A binder at this site on a DUF1033 family protein from an unclassified Sporosarcina faces a mixed chemical problem. Aromatic side chains and a methionine offer greasy surface to cover, but acidic and basic residues lie among them, and these are costly to strip of water without a polar partner. The binder is a nanobody (VHH), numbered sequentially along its chain, as is the target. All structures and binding effects described here are computed predictions, not laboratory measurements.

Target sequence: MYEVVYMKADFEPWWMFEEWREYSVTSKTFTDSQSMQEHLQQLIEEMLPQFDYYEHRKGCFHAFWSDSEKHYCEGCEGDSQIYHGIIVLFNDRPNLS

Starting nanobody: QVQLVESGGGLVQAGGSLRLSCVVSGSDFELYNLGWYRQAPGKQRELVAAINDDGDIHYVDSVKGRFTISKDNAKKTVYLQMNSLKPEDTADYFCNLNDWENSGENVWGQGTQVTVSS

Each variant carries substitutions in the nanobody and is compared with the parent sequence, meaning the best design up to that point.

## Ala50 to Leu

Changing Ala50 in CDR2 to Leu is predicted to be severely damaging. The alanine methyl rests against target Trp15 and Phe17, whereas the leucine variant cannot be placed reliably on the target. Leucine suits aromatic neighbours chemically, so the likely problem is lack of room.

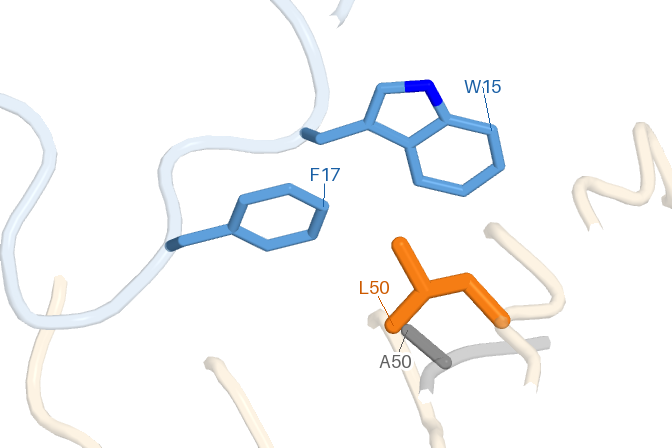
Ala50 to Leu beside target Trp15 and Phe17, with the old side chain gray, the new one orange and target residues blue. In every panel, a dashed line is a polar contact in that particular model; only those that persist from model to model count as bonds in the text.

## Trp100 to Lys

With Lys replacing Trp100 in CDR3, predicted affinity is lower. Tryptophan lies against target Met16 and hydrogen bonds to its backbone, while lysine only grazes target Trp14 and Pro94. A flexible, charged chain is probably a poor substitute for the broad indole ring.

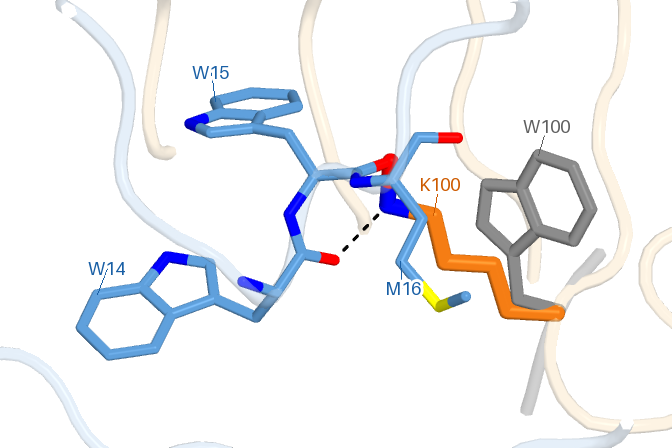
Trp100 to Lys, with target Trp14, Trp15 and Met16.

## Ile51 to Glu

Ile51 to Glu, in CDR2, is predicted to be harmless. Both side chains only brush target Trp15, which may explain why an added charge matters so little. The parent sequence is retained.

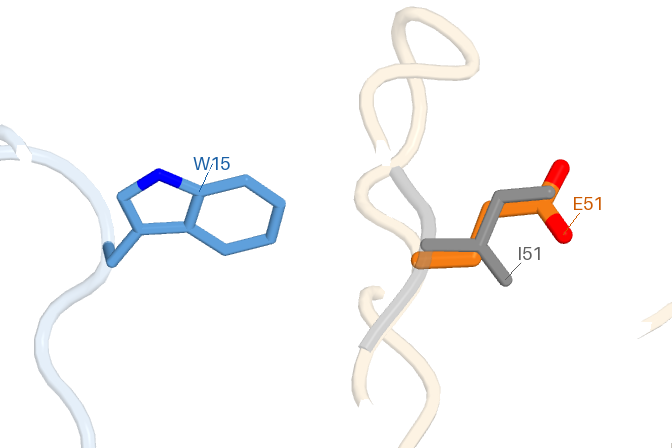
Ile51 to Glu near target Trp15.

## Ile57 to Phe

Substituting Phe for Ile57 in CDR2 leaves predicted affinity about the same. The ring has no more hold on target Trp15 than the isoleucine does. Binder Asn33 and Asn98 gain hydrogen bonds to the target backbone, but with no net benefit, and the substitution is not kept.

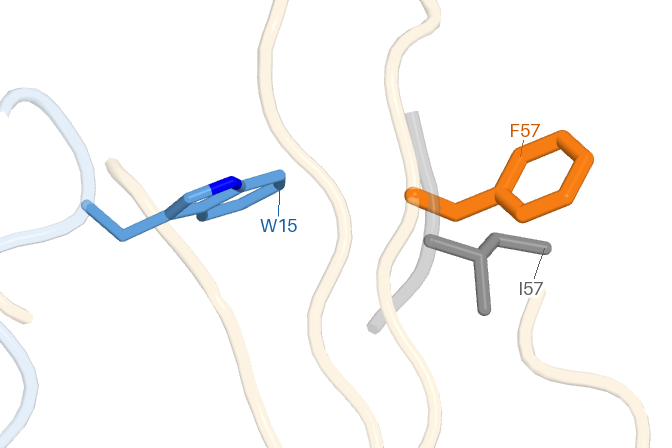
Ile57 to Phe near target Trp15.

## Asn33 to Gly

In CDR1, Asn33 to Gly is predicted to be tolerated. Asparagine makes only glancing contact with target Trp15, and glycine makes no lasting contact, so there appears to be little to lose. The parent sequence stands.

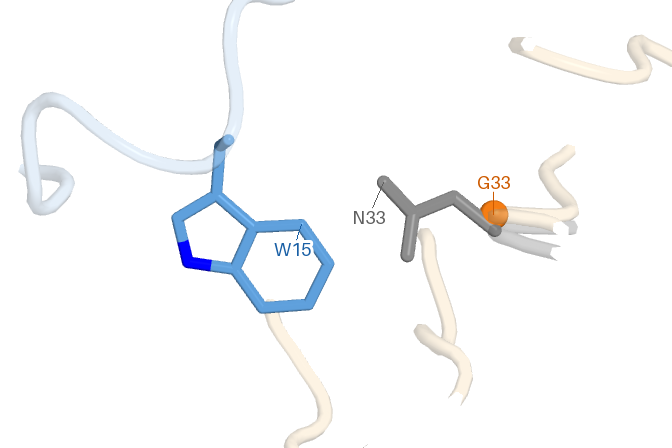
Asn33 to Gly beside target Trp15.

## Asn33 to Val

Asn33 to Val comes out ahead in the prediction. Valine settles against target Trp15, supplying nonpolar contact that neither asparagine nor glycine provides, which plausibly explains the gain. Binder Trp100 also reaches target Pro94 and forms a backbone hydrogen bond to target Arg93. Val33 enters the parent sequence.

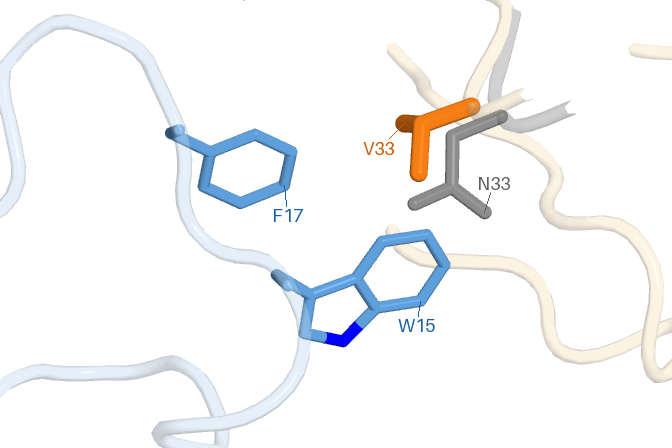
Asn33 to Val, with target Trp15 and Phe17.

## Ser103 to Gly

Predicted affinity is lower when Ser103 in CDR3 becomes Gly. Either residue scarcely meets target Arg93, but the backbones of binder Trp100 and Asn102 lose their hydrogen bonds to that arginine. Serine may support a loop shape that glycine does not maintain.

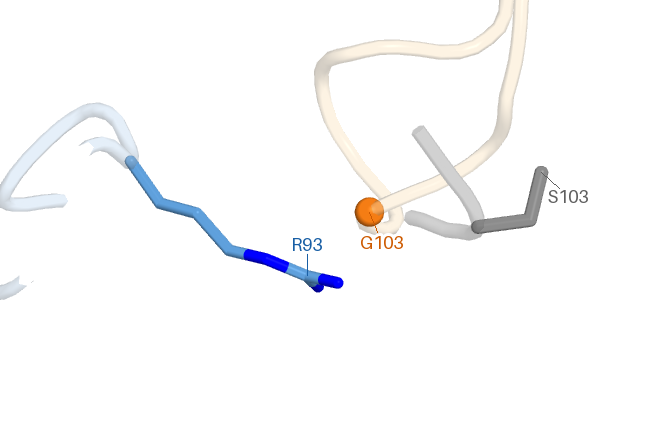
Ser103 to Gly near target Arg93.

## Val33 to Pro

Val33 to Pro is predicted to be harmful. The contact with target Trp15 disappears, and binder Trp100 loses its hold on target Met16 and Arg93, although framework residues gain contact with target Glu18. Glycine at this position also misses the tryptophan, yet matches asparagine, so proline may both forfeit valine's packing and strain the backbone.

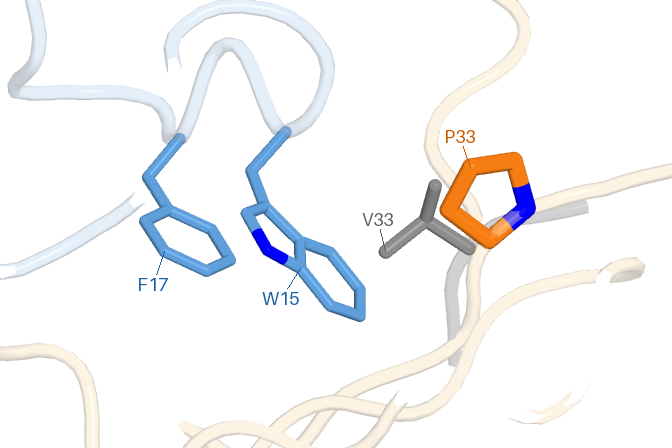
Val33 to Pro, with target Trp15 and Phe17.

## Asn102 to Ser

Exchanging Asn102 in CDR3 for Ser makes no appreciable difference to predicted affinity. This position hydrogen bonds to target Arg93 through its backbone, which serine can do equally well. Asn102 stays in the parent sequence.

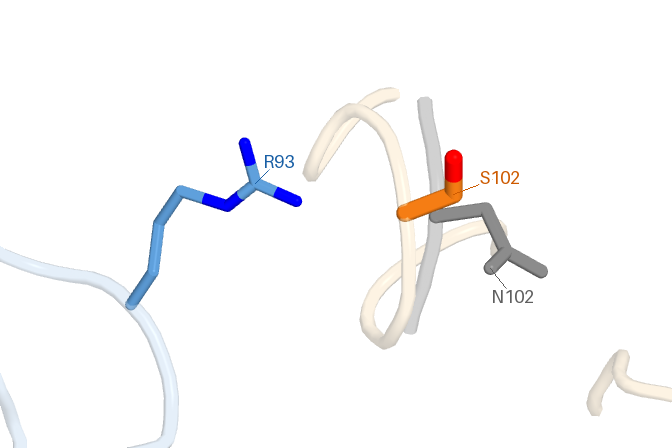
Asn102 to Ser beside target Arg93.

## Asp54 to Glu, Ile57 to Leu, His58 to Lys

Together, the CDR2 substitutions Asp54 to Glu, Ile57 to Leu and His58 to Lys are predicted to be advantageous. Binder Glu54 preserves the salt bridge to target Arg57, and binder Leu57 remains marginal to target Trp15.

Binder His58 lies against target Asp10, Phe11, Trp15 and Phe17. Its lysine replacement keeps the Phe11 and Trp15 contacts, hydrogen bonds to the Asp10 backbone and forms a salt bridge with target Glu12. A hydrocarbon stem with a positive tip suits this aromatic and acidic patch, but no substitution can be credited individually. All three are carried forward.

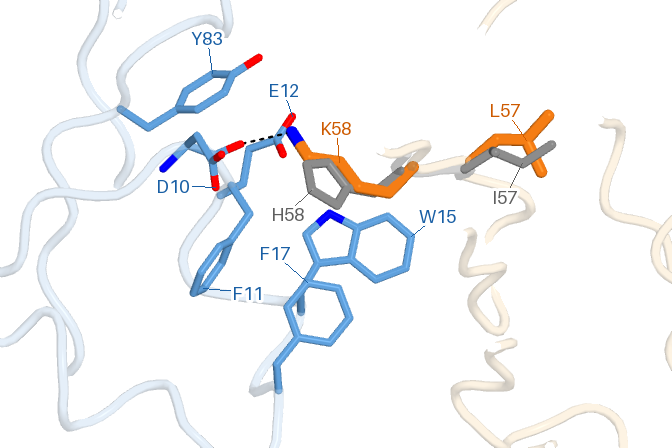
His58 to Lys and Ile57 to Leu, with target Asp10, Phe11, Glu12, Trp15, Phe17 and Tyr83.

## Ala50 to Asp, Asp56 to Gly, Asn98 to Leu

The variant combining Ala50 to Asp and Asp56 to Gly in CDR2 with Asn98 to Leu in CDR3 comes out far behind in the prediction. No dependable binding arrangement emerges. It puts a larger, charged group where alanine meets target Trp15 and Phe17, removes the acid paired with target Arg57, and deletes the amide bonded to the backbone of target Met16. These effects cannot be separated here.

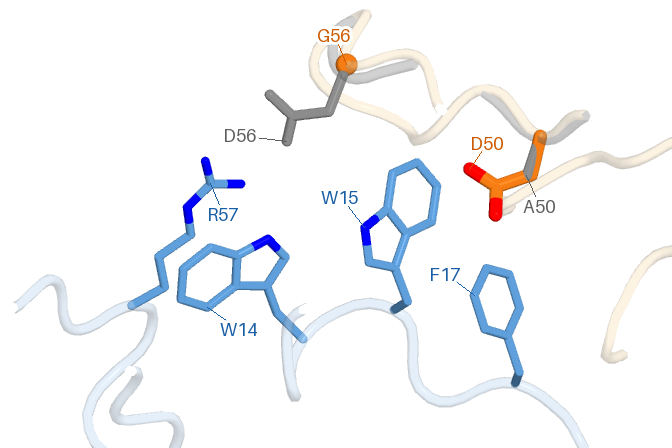
Ala50 to Asp and Asp56 to Gly, with the variant laid onto the earlier design's pose beside target Trp14, Trp15, Phe17 and Arg57.

## Ser103 to Lys

Lys in place of Ser103 is predicted to be very harmful. Contact with target Arg93 remains minimal, and binder Glu101 loses its backbone hydrogen bond to that residue. As with glycine here, the loop may be disturbed, and charge repulsion could contribute, but the contacts do not explain so large a drop.

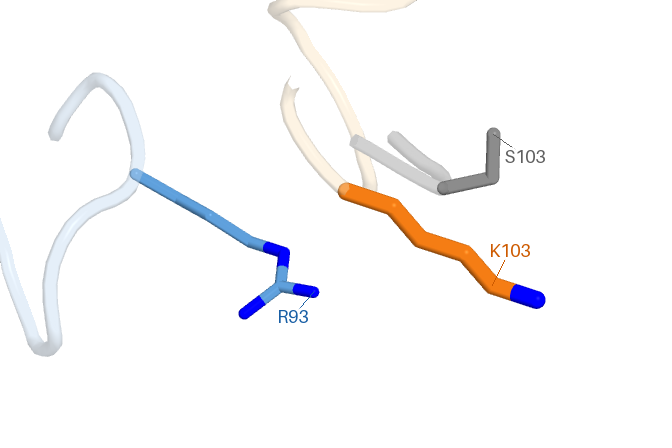
Ser103 to Lys near target Arg93, with the old binder laid onto the new pose.

## Asp56 to Ser

With Asp56 changed to Ser on its own, predicted affinity is much lower. Aspartate both leans on target Trp15 and forms a salt bridge with target Arg57; with serine, the placement of the binder becomes uncertain. This suggests the carboxylate is an anchor, and its loss could have been enough to undermine the earlier variant containing Gly56.

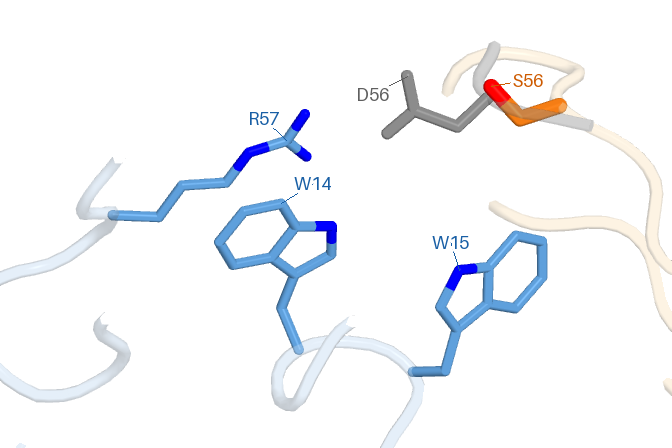
Asp56 to Ser, with target Trp14, Trp15 and Arg57.

## Asn106 to Ser

Asn106 to Ser, in CDR3, is predicted to be helpful. Direct contact with target Glu18 actually diminishes, so the benefit may come from the loop resettling. The backbone of binder Ser103 now hydrogen bonds to target Trp20, and binder Asn102 engages target Arg93 through its side chain instead of its backbone. Binder Trp100 gains contact with target Lys58, while binder Glu101 loses its salt bridge to that lysine. The parent sequence takes on Ser106.

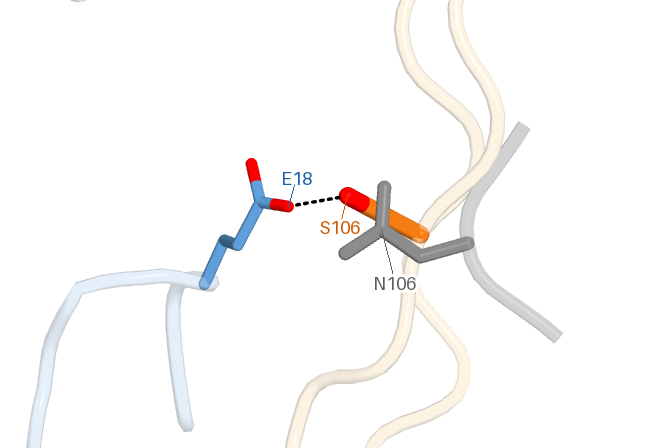
Asn106 to Ser beside target Glu18.

## Asn52 to Leu

Replacing Asn52 in CDR2 with Leu comes out far behind in the prediction. Leucine still sits against target Trp15, but binder Asp53 and Glu54 lose their salt bridges to target Lys58 and Arg57, respectively. Asparagine often stabilizes turns, and here it may hold those acids in position.

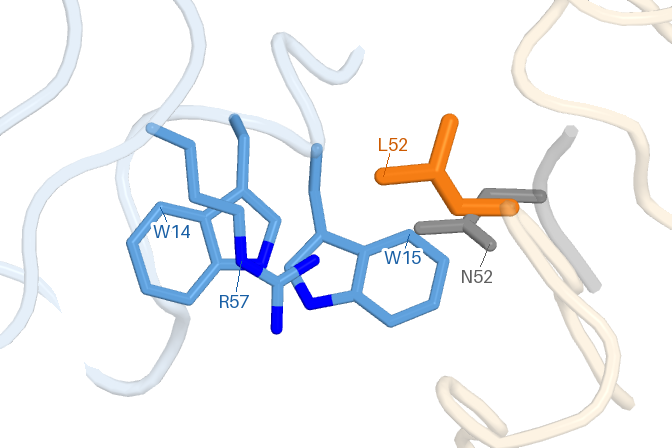
Asn52 to Leu, with target Trp14, Trp15 and Arg57.

## Asn98 to Gly

Asn98 to Gly is predicted to be tolerated. The hydrogen bond to the backbone of target Met16 goes, and glycine offers nothing in its place. That bond therefore seems dispensable, perhaps because water can satisfy the same group. The parent sequence keeps Asn98.

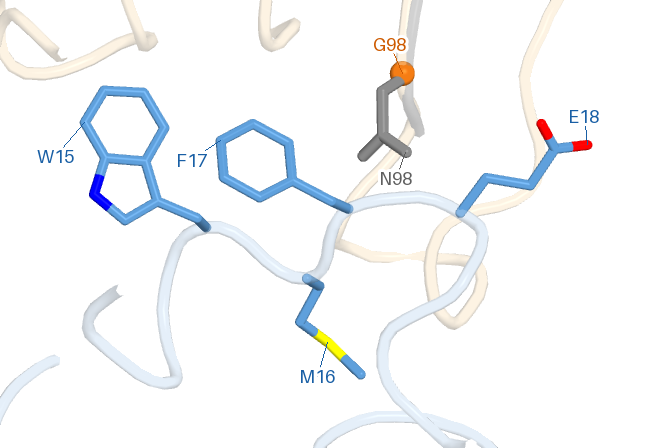
Asn98 to Gly, with target Trp15, Met16, Phe17 and Glu18.

## Glu101 to Arg

Predicted affinity is higher with Arg in place of Glu101 in CDR3. Glutamate rests against target Leu96, whereas arginine only skims target Arg93 and Pro94. These contacts do not account for the improvement. Arg101 is retained.

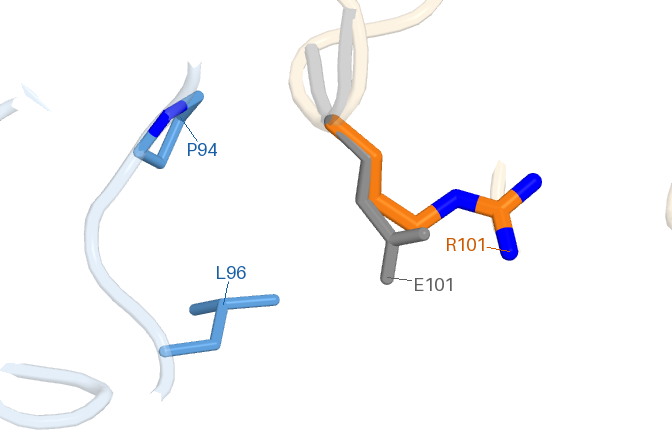
Glu101 to Arg, with target Pro94 and Leu96.

## The resulting design

The best design carries Val33, Glu54, Leu57, Lys58, Arg101 and Ser106. It comes out far ahead of the starting nanobody in the prediction, with a confidently modelled interface.

Final nanobody: QVQLVESGGGLVQAGGSLRLSCVVSGSDFELYVLGWYRQAPGKQRELVAAINDEGDLKYVDSVKGRFTISKDNAKKTVYLQMNSLKPEDTADYFCNLNDWRNSGESVWGQGTQVTVSS

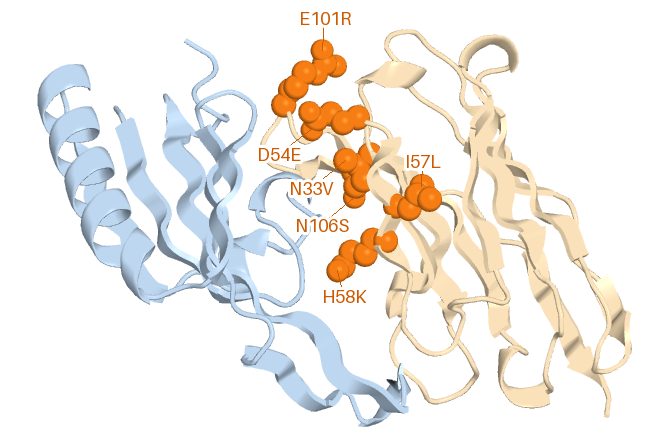
The whole final complex, with the target pale blue, the binder pale orange and side chains that differ from the start as orange spheres.

## What this target wants

The predictions favor a close fit around target Trp15 and Phe17: a compact hydrophobic residue at binder position 33, alanine at 50 and asparagine at 52. Binder Lys58 borders the same patch, though it is tested only in combination. Acids at binder positions 53, 54 and 56 answer target Arg57 and Lys58, with the clearest evidence for Asp56.

In CDR3, the predictions favor a large aromatic at 100, where tryptophan covers target Met16, Lys58, Phe61, Pro94 and Leu96. They also favor serine at 103, arginine at 101, and serine at 106, which hydrogen bonds to target Glu18 in the final model. Binder positions 51, 57, 98 and 102 look more forgiving.

The changes to avoid, by these predictions, are added bulk at 50, leucine at 52, loss of the acid at 56, proline at 33, lysine at 100, and glycine or lysine at 103. Even a residue with little target contact can matter, probably by positioning the neighbours that do the binding.